# Design review: a minibinder for a Sphingomonadaceae DUF3168 domain-containing protein

The target is a DUF3168 domain-containing protein from Sphingomonadaceae; the binder is a 74-residue minibinder.

Target sequence: MSAIHAAALDAQFNAPGSAAADYDDGLSVLPIRVILSQPDVLAGAGQQIVTATMIIDMRRSEVPSPAHSAVVRVGERDADGVLNVSASYQLVDEPLSDVEGLTWSCGAELIAP

Starting binder sequence: HRIFDFDLKGKITKSELKELIYYYLYKWRKYIYRNEKFSKMSKKELEKLKKPFYEQLYKALIKFLKENGIKLIN

Backbone model:
């Protein structure tokens, strides 16, 4: 059942809009593919813009159990496989599984350089 | 988000395959519109990105069907 979705997800996590990343739980560093998205930002009557919280999607096949406070470094890999990090995020809140149980959606906060 | 739980007992209809493809295209468009780099692209520029993804997705799904002996039917 889920295998056809896994094939589709592999295409999705390598499509335009996806990014390379290193997942670091403090014990090991895993090279993964992620999809970054911003939740809707409130622009209410007070004209206050809430600082965006990032959502980082990752595949369970790459990260079986995302650790609270793990660090995800997002960027581009060069020809030698070295990640050129453009932004680092710390995972917050409990990861949310999709219905198929194949991806995690993780709230994340930008780590200041 | 739509949930697609196909019974793949040796077959999938063309309509079901299209539904699956459109589900992932919809998710991809949603991510692209929330990505600052891509949200300001022209319609023509976005179509140049969509075509390779569509082809990649279709090929991946067709390969999956072949490898698992699943027939594509009308």
């Amino acid at each position: 059942m889920s295998a056809i979705h896994a094939a589709a997800l592999d295409a999705q996590f390598n499509a335009p809009g996806s990014a390379a990343a290193d997942y670091d739980d403090g014990l090991s560093v895993l090279p993964i593919r992620v999809i970054l998205s911003q939740p809707d930002v409130l622009a209410g009557a007070g004209q206050q813009i809430v600082t965006a919280t990032m959502i980082i999607d990752m595949r369970r096949s790459e990260v079986p159990s995302p650790a609270h406070s793990a660090v995800v470094r997002v960027g581009e890999r060069d020809a030698d496989g070295v990640l050129n990090v453009s932004a680092s995020y710390q995972l917050v809140d409990e990861p949310l599984s999709d219905v198929e149980g194949l991806t995690w959606s993780c709230g994340a906060e930008l780590i200041a350089p | 988000h739509r949930i697609f739980d196909f019974d793949l007992k040796g077959k999938i209809t063309k309509s079901e395959l299209k539904e699956l493809i459109y589900y992932y295209l919809y998710k991809w468009r949603k991510y692209i519109y929330r990505n600052e780099k891509f949200s300001k692209m022209s319609k023509k520029e976005l179509e140049k990105l969509k075509k390779p993804f569509y082809e990649q997705l279709y090929k991946a799904l067709i390969k999956f069907l072949k490898e698992n002996g699943i027939k594509l039917i009308n």

The site combined a helical stretch of the target (Ala3 to Asn14), the loop after it (Ala15 to Ser18), and strand and loop residues including Ile35 to Asp40, Met54 to Asp57 and Asp98 to Ser105. The helix offered a small, greasy surface of alanines, Ile4 and Leu9. The strand side was more polar, with acids at Asp40, Asp57, Asp98 and Glu100.

Two binder helices covered this ground. On helix 2, Leu49, Phe53, Leu57, Leu61 and Phe64 lay along the target's helix and the loop after it. On helix 1, Leu20 and Tyr24 met the target's helix, Trp28 reached Pro16, and Tyr31 and Arg34 reached the strand side, where Arg34 paired with Asp40.

Structures and binding verdicts alike were computed, the verdicts from a predicted score for the interface; nothing was measured. Each variant is compared with the parent, meaning the best design so far, and replaced it only if predicted to bind better.

## 1. Tyr24 to Phe

This variant changed one residue in the middle of binder helix 1. Incorporating the change was predicted to reduce affinity, so the parent stayed. Tyr24 had hydrogen-bonded to the target's His5 while lying against Ala8 and Leu9. Phe24 kept those neighbors and added Gln12, but without a hydroxyl it could not keep the hydrogen bond, a likely cause of the loss. Binder Tyr31 also lost its hydrogen bond to Asp57.

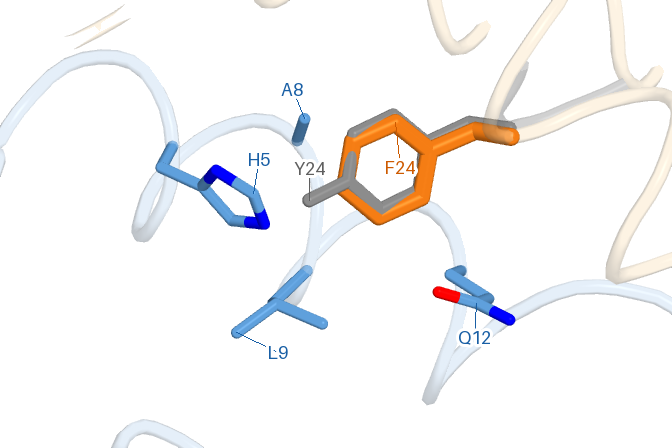
Close-up of Tyr24 to Phe, old side chain gray and new one orange, with the target's His5, Ala8, Leu9 and Gln12 in blue. The close-ups each come from a single predicted structure, whose polar contacts are dashed; only those that persist from model to model count as bonds in the text.

## 2. Gln56 to Met

Gln56 sat on binder helix 2, facing the target's helix. What happened to predicted binding with this change was that it stayed put, and the parent was kept. The Gln56 side chain had hydrogen-bonded to the backbone of Ala11. Met56 gave that up and rested against Asn14 and Ala15 instead. New nonpolar contact may have paid for the lost polar one.

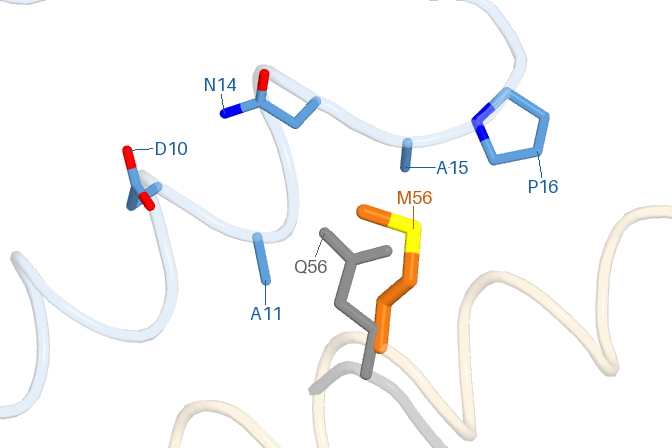
Close-up of Gln56 to Met with the target's Asp10, Ala11, Asn14, Ala15 and Pro16.

## 3. Lys27 to Thr, Ile32 to Met, Leu49 to Ile, Phe53 to Ile

Two changes fell on each binder helix. Taken as a set, they appeared in the predictions to disfavor binding strongly; the parent stayed. Thr27 gained a hydrogen bond to Gln12, and Met32 settled on Gly17. Against that, Ile49 lost Leu49's contact with Pro16, and Ile53 touched Ala15 and Pro16 but no longer Ala11 or Gln12. The smaller, non-aromatic side chain at 53 may have cost contact, though the four effects cannot be separated.

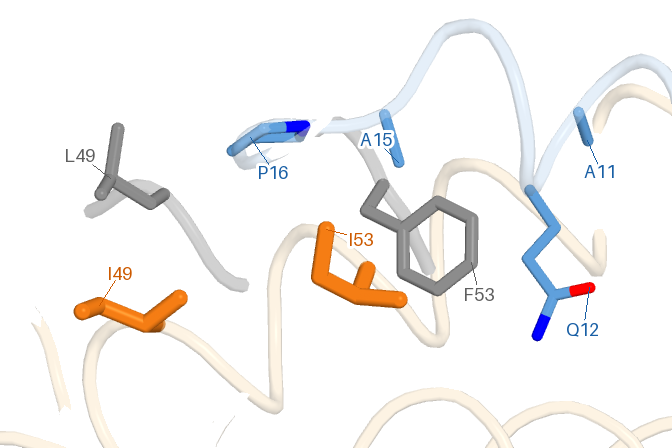
Close-up of Phe53 to Ile and Leu49 to Ile with the target's Ala11, Gln12, Ala15 and Pro16.

## 4. Asp5 to Leu

Asp5 lay in the binder's N-terminal loop, at the edge of the site. With this change made, the binder was predicted to bind the target equally well, and the parent was retained. Asp5 had only grazed the target's Met1, and Leu5 found no lasting contact. Nearby, binder Ile3 came to rest on the target's His5. With so little at stake at residue 5, a neutral result is unsurprising.

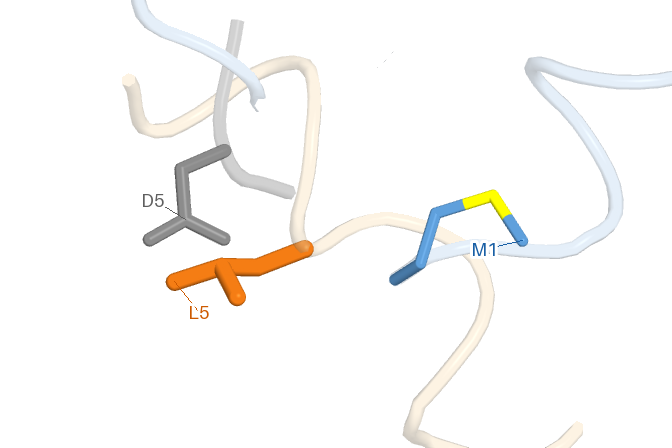
Close-up of Asp5 to Leu with the target's Met1.

## 5. Lys27 to Ser, Phe38 to Leu, Phe64 to Gln, Leu65 to Phe

These changes spanned helix 1, the loop between the helices, and the end of helix 2. Incorporating them was predicted to reduce affinity greatly, and the parent stood. In the parent, Phe64 covered Ala3, Ile4 and Ala7, Phe38 sat on Gly17, and Lys27 and Leu65 made only slight contacts. The variant's placement was too uncertain to read new contacts from. A polar glutamine suits that greasy patch poorly, which may have contributed, but no single change can be blamed.

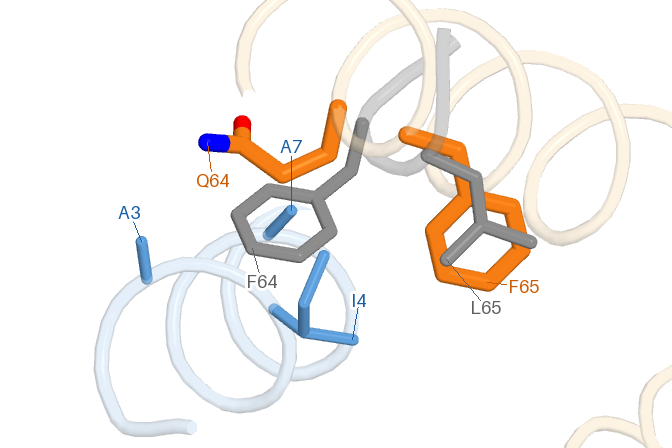
Close-up of Phe64 to Gln and Leu65 to Phe with the target's Ala3, Ile4 and Ala7.

## 6. Tyr31 to Phe, Leu57 to Ile

One change sat on each helix. What happened to predicted binding with this pair was that it went down; the parent stayed. Tyr31 had touched Ile35 and hydrogen-bonded to Asp57. Phe31 spread over Gln12, Gly17 and Ile35 but had no hydroxyl to offer Asp57. Ile57 kept only a light touch on Ala8 and Ala11, where Leu57 had packed firmly. A new salt bridge from binder Lys27 to Asp98 evidently did not compensate. Either change could have carried the loss.

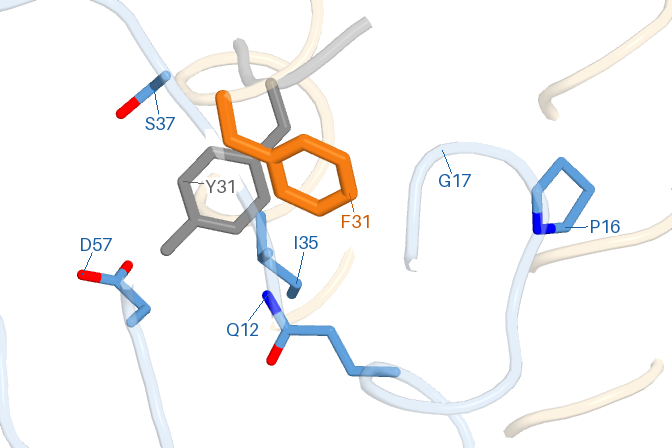
Close-up of Tyr31 to Phe with the target's Gln12, Pro16, Gly17, Ile35, Ser37 and Asp57.

## 7. Ile3 to Leu, Phe6 to Val

Both residues belonged to the N-terminal loop. Taken together, the changes appeared binding-neutral in the predictions, leaving the parent in place. Ile3 had no lasting contact, and Leu3 only brushed Ser2, Ile4 and His5 of the target. Phe6 had grazed Met1, whereas Val6 settled on Ile4. These are modest swaps among nonpolar side chains at the rim, which may be why little changed.

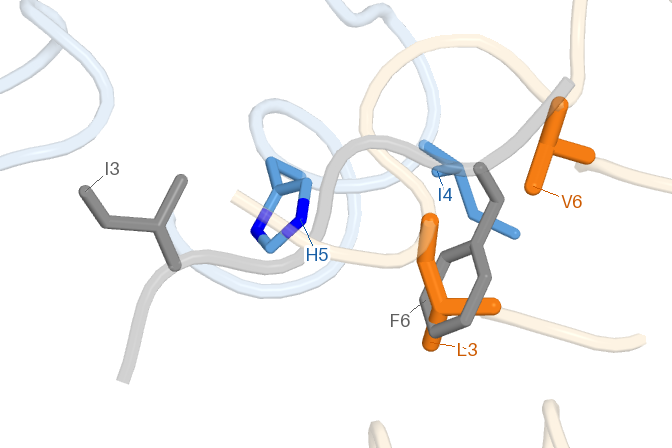
Close-up of Ile3 to Leu and Phe6 to Val, the old binder laid onto the new pose, with the target's Ile4 and His5.

## 8. Phe4 to Met, Phe64 to Leu

This variant replaced two aromatics, one in the N-terminal loop and one late in helix 2. With both changes made, the binder was predicted to bind the target far worse, and the parent stayed. Phe4 had packed against the target's His5 and hydrogen-bonded to it through its own backbone; Phe64 had covered Ala3, Ile4 and Ala7. The variant was not placed reliably, so its contacts explain nothing directly. Loss of aromatic bulk is a plausible cause, at either position or both.

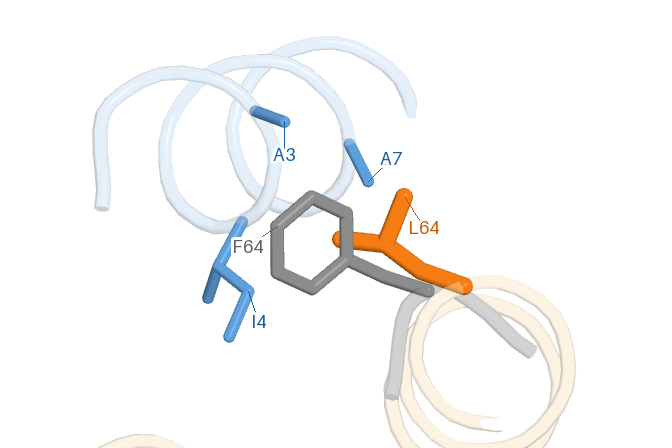
Close-up of Phe64 to Leu with the target's Ala3, Ile4 and Ala7.

## 9. Tyr24 to Phe, Gln56 to Arg

The helix 1 change from the first variant returned, now with a charged residue on helix 2. Incorporating the pair was predicted to reduce affinity, so the parent was kept. Phe24 again touched His5, Ala8, Leu9 and Gln12 without the hydrogen bond to His5. Arg56 lay on Ala11 and Asn14 but lost Gln56's hydrogen bond to the Ala11 backbone. The missing hydroxyl at 24 may again have mattered; the share due to Arg56 is unknown.

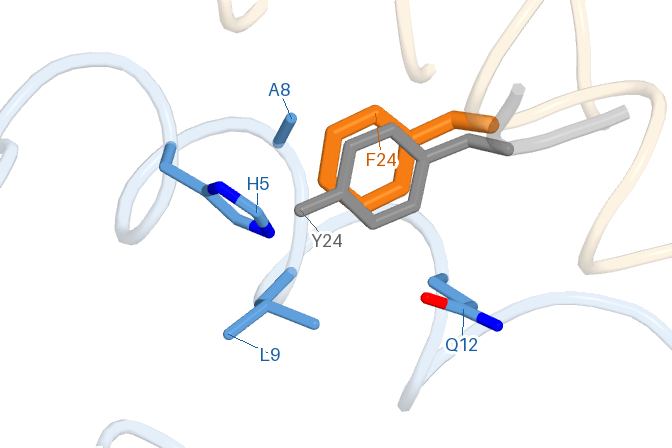
Close-up of Tyr24 to Phe with the target's His5, Ala8, Leu9 and Gln12.

## 10. Lys27 to Arg, Trp28 to Phe, Arg34 to Lys, Asn35 to Ser

All four changes lay on helix 1 or just past its end. What happened to predicted binding with this set was that it went up, and the variant became the new parent. Lys27 had only grazed Leu9 and Gln12; Arg27 formed salt bridges with Asp98 and Glu100, the likeliest source of the gain. Phe28 packed on Ala15, giving up Trp28's hydrogen bond to the Pro16 backbone. Lys34 kept a backbone link to Gln38 but, in this model, not Arg34's salt bridge with Asp40. Ser35 barely met Leu36. The set was not dissected.

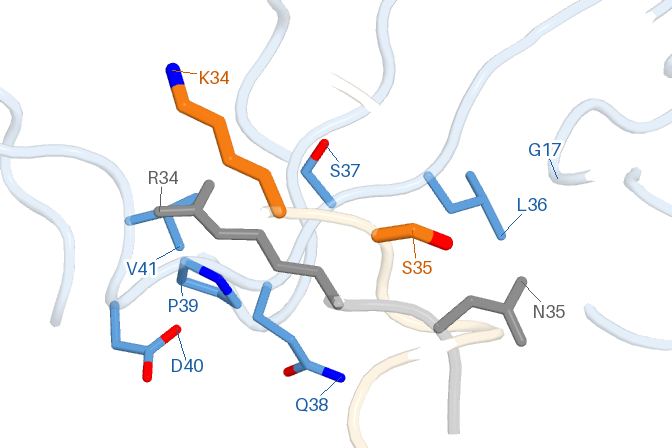
Close-up of Arg34 to Lys and Asn35 to Ser with the target's Gly17, Leu36, Ser37, Gln38, Pro39, Asp40 and Val41.

## 11. Asp5 to His

The N-terminal loop position was changed again, on the new parent. Taken on its own, this change appeared in the predictions to favor binding, and the variant became the parent. The contacts do not fully explain it: binder His5 made no lasting contact itself. Its neighbor Phe4, however, now packed on the target's His5, Glu100 and Leu102, so the benefit may have been indirect.

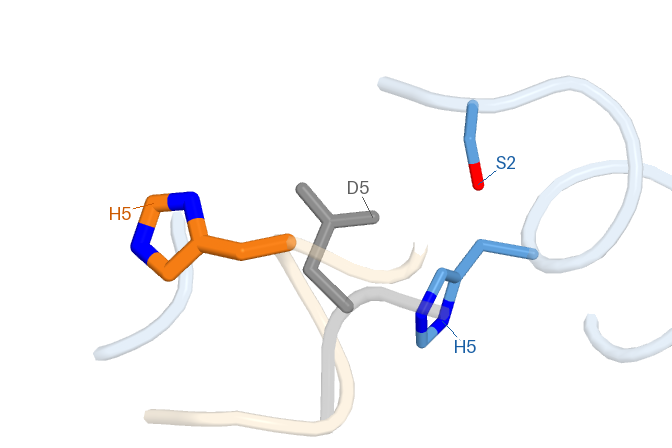
Close-up of Asp5 to His with the target's Ser2 and His5.

## 12. Phe4 to Asn, Arg27 to Lys, Lys34 to Asp, Glu36 to Ile

These changes touched the N-terminal loop, helix 1 and the loop after it. With all four made, the binder was predicted to bind the target worse, and the parent stayed. Asn4 exchanged Phe4's packing for a hydrogen bond to the target's His5. Lys27 lost Arg27's salt bridges to Asp98 and Glu100. Asp34 lost the salt bridge that Lys34 made with Asp40 in the parent, while Ile36 still packed on Gln38 and Met54. Placing an acid near Asp40 probably hurt, but the set does not isolate it.

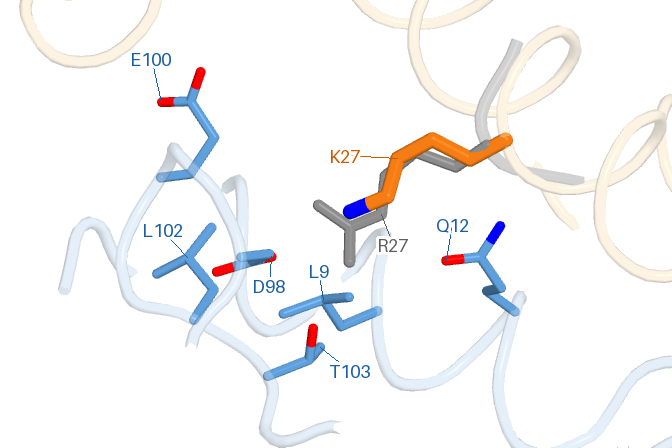
Close-up of Arg27 to Lys with the target's Leu9, Gln12, Asp98, Glu100, Leu102 and Thr103.

## 13. Ile12 to Gly

Ile12 lay on the binder's short strand, at the margin of the interface. Incorporating this change was predicted to reduce affinity, and the parent was unchanged. Ile12 had made only slight contact with the target's Ile4, and Gly12 made none, although binder Phe6 moved onto Ile4. So small a contact hardly accounts for the drop. Glycine's flexibility may have loosened the binder itself.

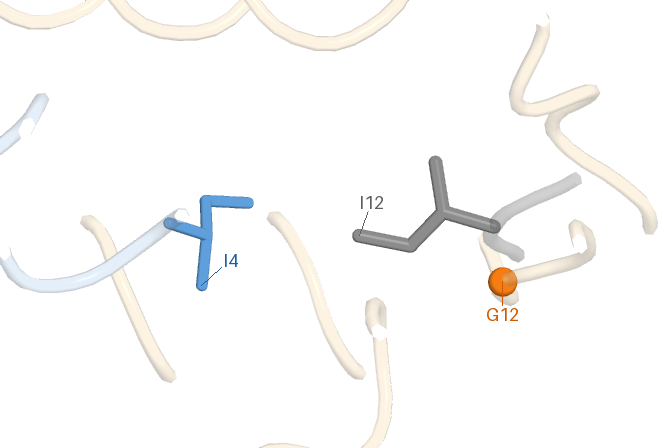
Close-up of Ile12 to Gly with the target's Ile4.

## 14. Leu8 to Val, Phe28 to Trp, Phe38 to Trp, Phe64 to Leu

This variant enlarged two aromatics and trimmed two other nonpolar residues. What happened to predicted binding with this set was that it went down sharply, and the parent stayed. Phe28 had packed on Ala15, Phe38 on Pro16 and Gly17, and Phe64 on Ala3, Ile4 and Ala7; Leu8 had no lasting contact. The model gave no trustworthy placement for the variant. Extra bulk beside the Ala15 to Gly17 loop may have fitted badly, but Leu64 is an equally open suspect.

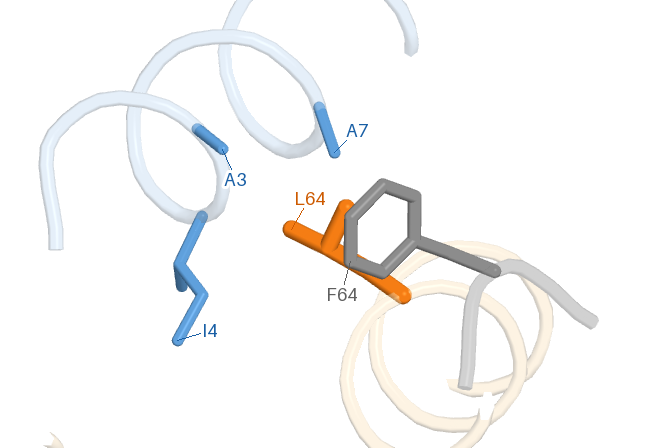
Close-up of Phe64 to Leu with the target's Ala3, Ile4 and Ala7.

## 15. Arg27 to His, Tyr31 to Lys, Lys34 to Thr, Phe64 to Val

Three changes fell on helix 1 and one on helix 2. Taken as a set, they appeared in the predictions to disfavor binding strongly, and the parent held. Arg27 had paired with Asp98 and Glu100, Lys34 with Asp40, and Tyr31 had hydrogen-bonded to Asp57. The variant's position was unclear, so what Lys31 did there is unknown. Giving up dependable positive charge at 27 and 34 may have contributed, as may the smaller Val64.

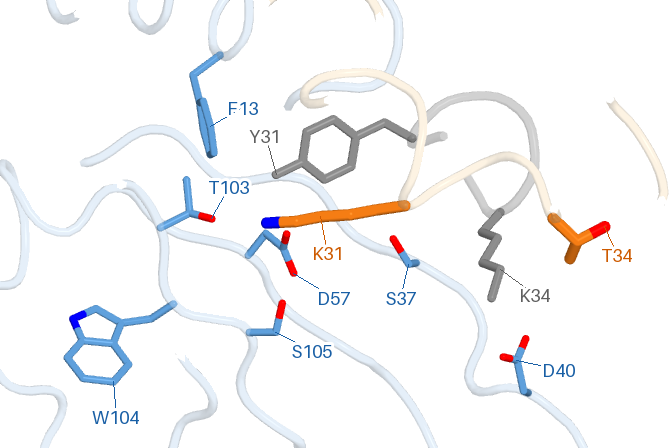
Close-up of Tyr31 to Lys and Lys34 to Thr, the variant laid onto the earlier design's pose, with the target's Phe13, Ser37, Asp40, Asp57, Thr103, Trp104 and Ser105.

## 16. Leu8 to Asp, Tyr23 to Leu, Lys34 to Ala, Phe64 to Ile

The changes ran from the N-terminal loop through both helices. With them made, the binder was predicted to bind the target much worse, so the parent remained. Tyr23 had packed on Glu100 and hydrogen-bonded to it, Lys34 had paired with Asp40, and Phe64 had covered the Ala3, Ile4 and Ala7 patch. No reliable pose emerged to show what replaced them. Leu23 and Ala34 could not make those polar contacts, a reasonable but unproven explanation.

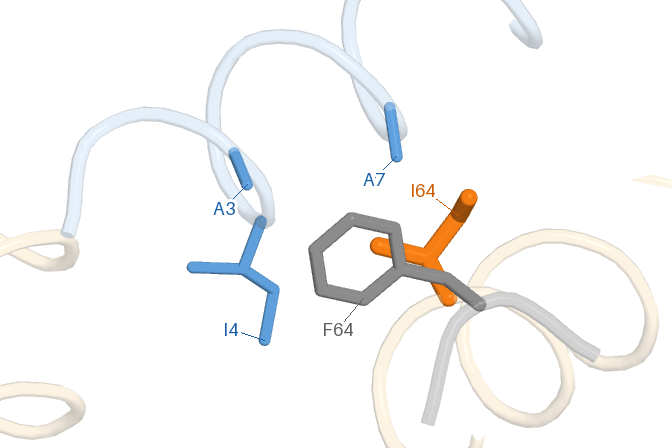
Close-up of Phe64 to Ile with the target's Ala3, Ile4 and Ala7.

## 17. Phe6 to Tyr, Arg27 to Leu, Tyr31 to Ile, Phe53 to Met

Here two polar contact residues on helix 1 became aliphatic, alongside changes in the N-terminal loop and helix 2. Incorporating the set was predicted to reduce affinity greatly, and the parent stayed. Arg27 had paired with Asp98 and Glu100, Tyr31 had hydrogen-bonded to Asp57, and Phe53 had packed on Gln12 and Ala15. The resulting pose was too doubtful to interpret. Putting nonpolar side chains beside those acids probably hurt, though Met53 may share the blame.

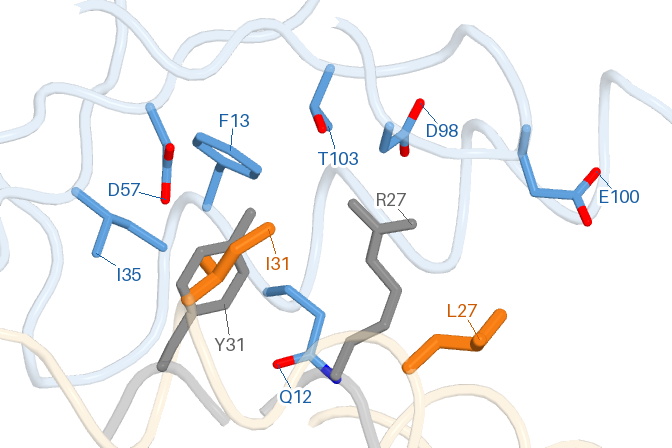
Close-up of Tyr31 to Ile and Arg27 to Leu with the target's Gln12, Phe13, Ile35, Asp57, Asp98, Glu100 and Thr103.

## 18. Tyr31 to Lys, Glu36 to Pro

One change sat on helix 1 and the other in the loop after it. What happened to predicted binding with this pair was that it went up, and the variant became the parent. Tyr31 had packed on Gln12, Ile35 and Asp57 and hydrogen-bonded to Asp57. Lys31 stayed on Ile35, hydrogen-bonded to Ser37 and formed a salt bridge with Asp57, where opposite charges plausibly helped. Pro36 kept contact with Leu36 and Met54 but lost Glu36's backbone link to Leu36. The two contributions were not separated.

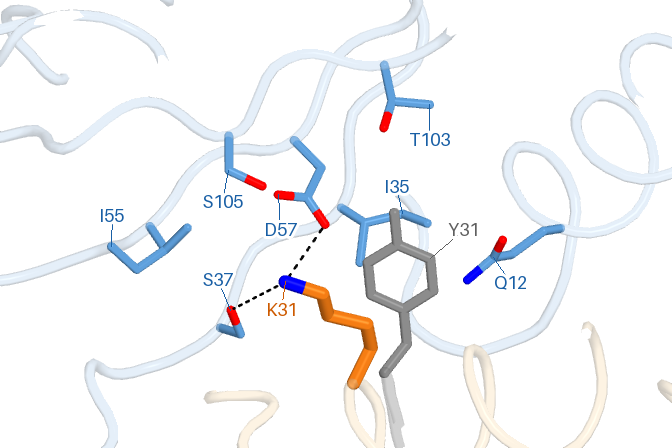
Close-up of Tyr31 to Lys with the target's Gln12, Ile35, Ser37, Ile55, Asp57, Thr103 and Ser105.

## 19. Lys31 to His, Gln56 to Asn, Leu57 to Val, Leu61 to Ile

One change revisited helix 1; three trimmed or reshaped helix 2. Taken as a set, they appeared in the predictions to disfavor binding, and the parent stayed. His31 hydrogen-bonded to the Pro16 backbone and packed on Gly17 and Ile35, but lost Lys31's salt bridge with Asp57. Asn56 and Val57 only brushed Ala11, while Ile61 still packed on Ile4 and Ala8. The lost charge pairing and thinner helix 2 contacts both fit the result.

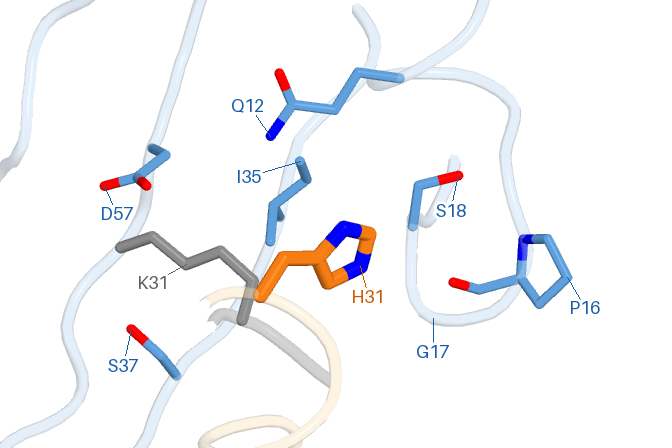
Close-up of Lys31 to His with the target's Gln12, Pro16, Gly17, Ser18, Ile35, Ser37 and Asp57.

## The final design

The overall best was the variant with Lys31 and Pro36, which also carried Arg27, Phe28, Lys34, Ser35 and binder His5 from earlier rounds. It was predicted to bind far better than the starting design, with a confidently modelled interface.

Final binder sequence: HRIFHFDLKGKITKSELKELIYYYLYRFRKKIYKSPKFSKMSKKELEKLKKPFYEQLYKALIKFLKENGIKLIN

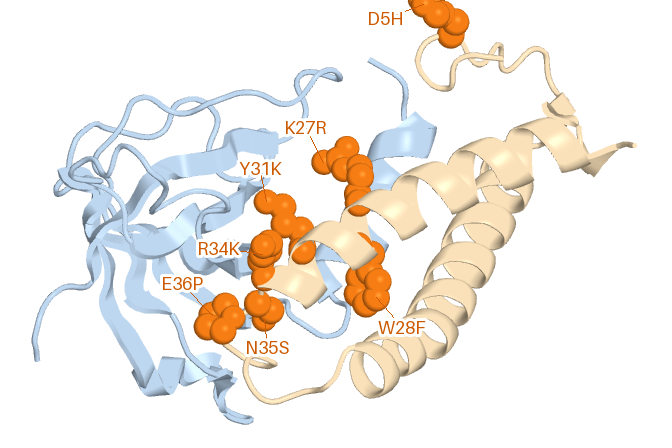
The whole final complex, target pale blue and binder pale orange, with the side chains that differ from the start as orange spheres.

## What this target wants from a binder

The predictions favor positive charge on helix 1, facing the target's acids. Arg27 met Asp98 and Glu100, Lys31 met Asp57, and Lys34 met Asp40. Every variant that put a neutral or acidic residue at 27 or 34 fared worse, though always among other changes. At 31, lysine came with a gain beside Pro36 but also appeared in a failed set, so its support is conditional.

Tyr24 should keep its hydroxyl for the target's His5: phenylalanine there lost ground both alone and in company. Tyr23, which meets Glu100, also looks worth keeping, on thinner evidence.

Helix 2 should stay nonpolar where it covers the target's alanines and Ile4. The predictions favor Phe53, Leu57, Leu61 and Phe64; every set that replaced any of them did worse, but none was tested alone. Position 56 is more tolerant, since methionine matched glutamine.

Beside the Ala15 to Gly17 loop, Phe28 and Phe38 are the safer choices; the set that made both tryptophan failed, without showing which was at fault. At the rim, His5 on the binder was favored on its own, for reasons the contacts leave unclear, and Ile12 should not become glycine.

Above all, avoid acids near Asp40, nonpolar replacements for the helix 1 charges, and smaller or polar substitutes for Phe64. The most useful next step would be to test the bundled changes singly, starting with Arg27, Lys31 and Pro36.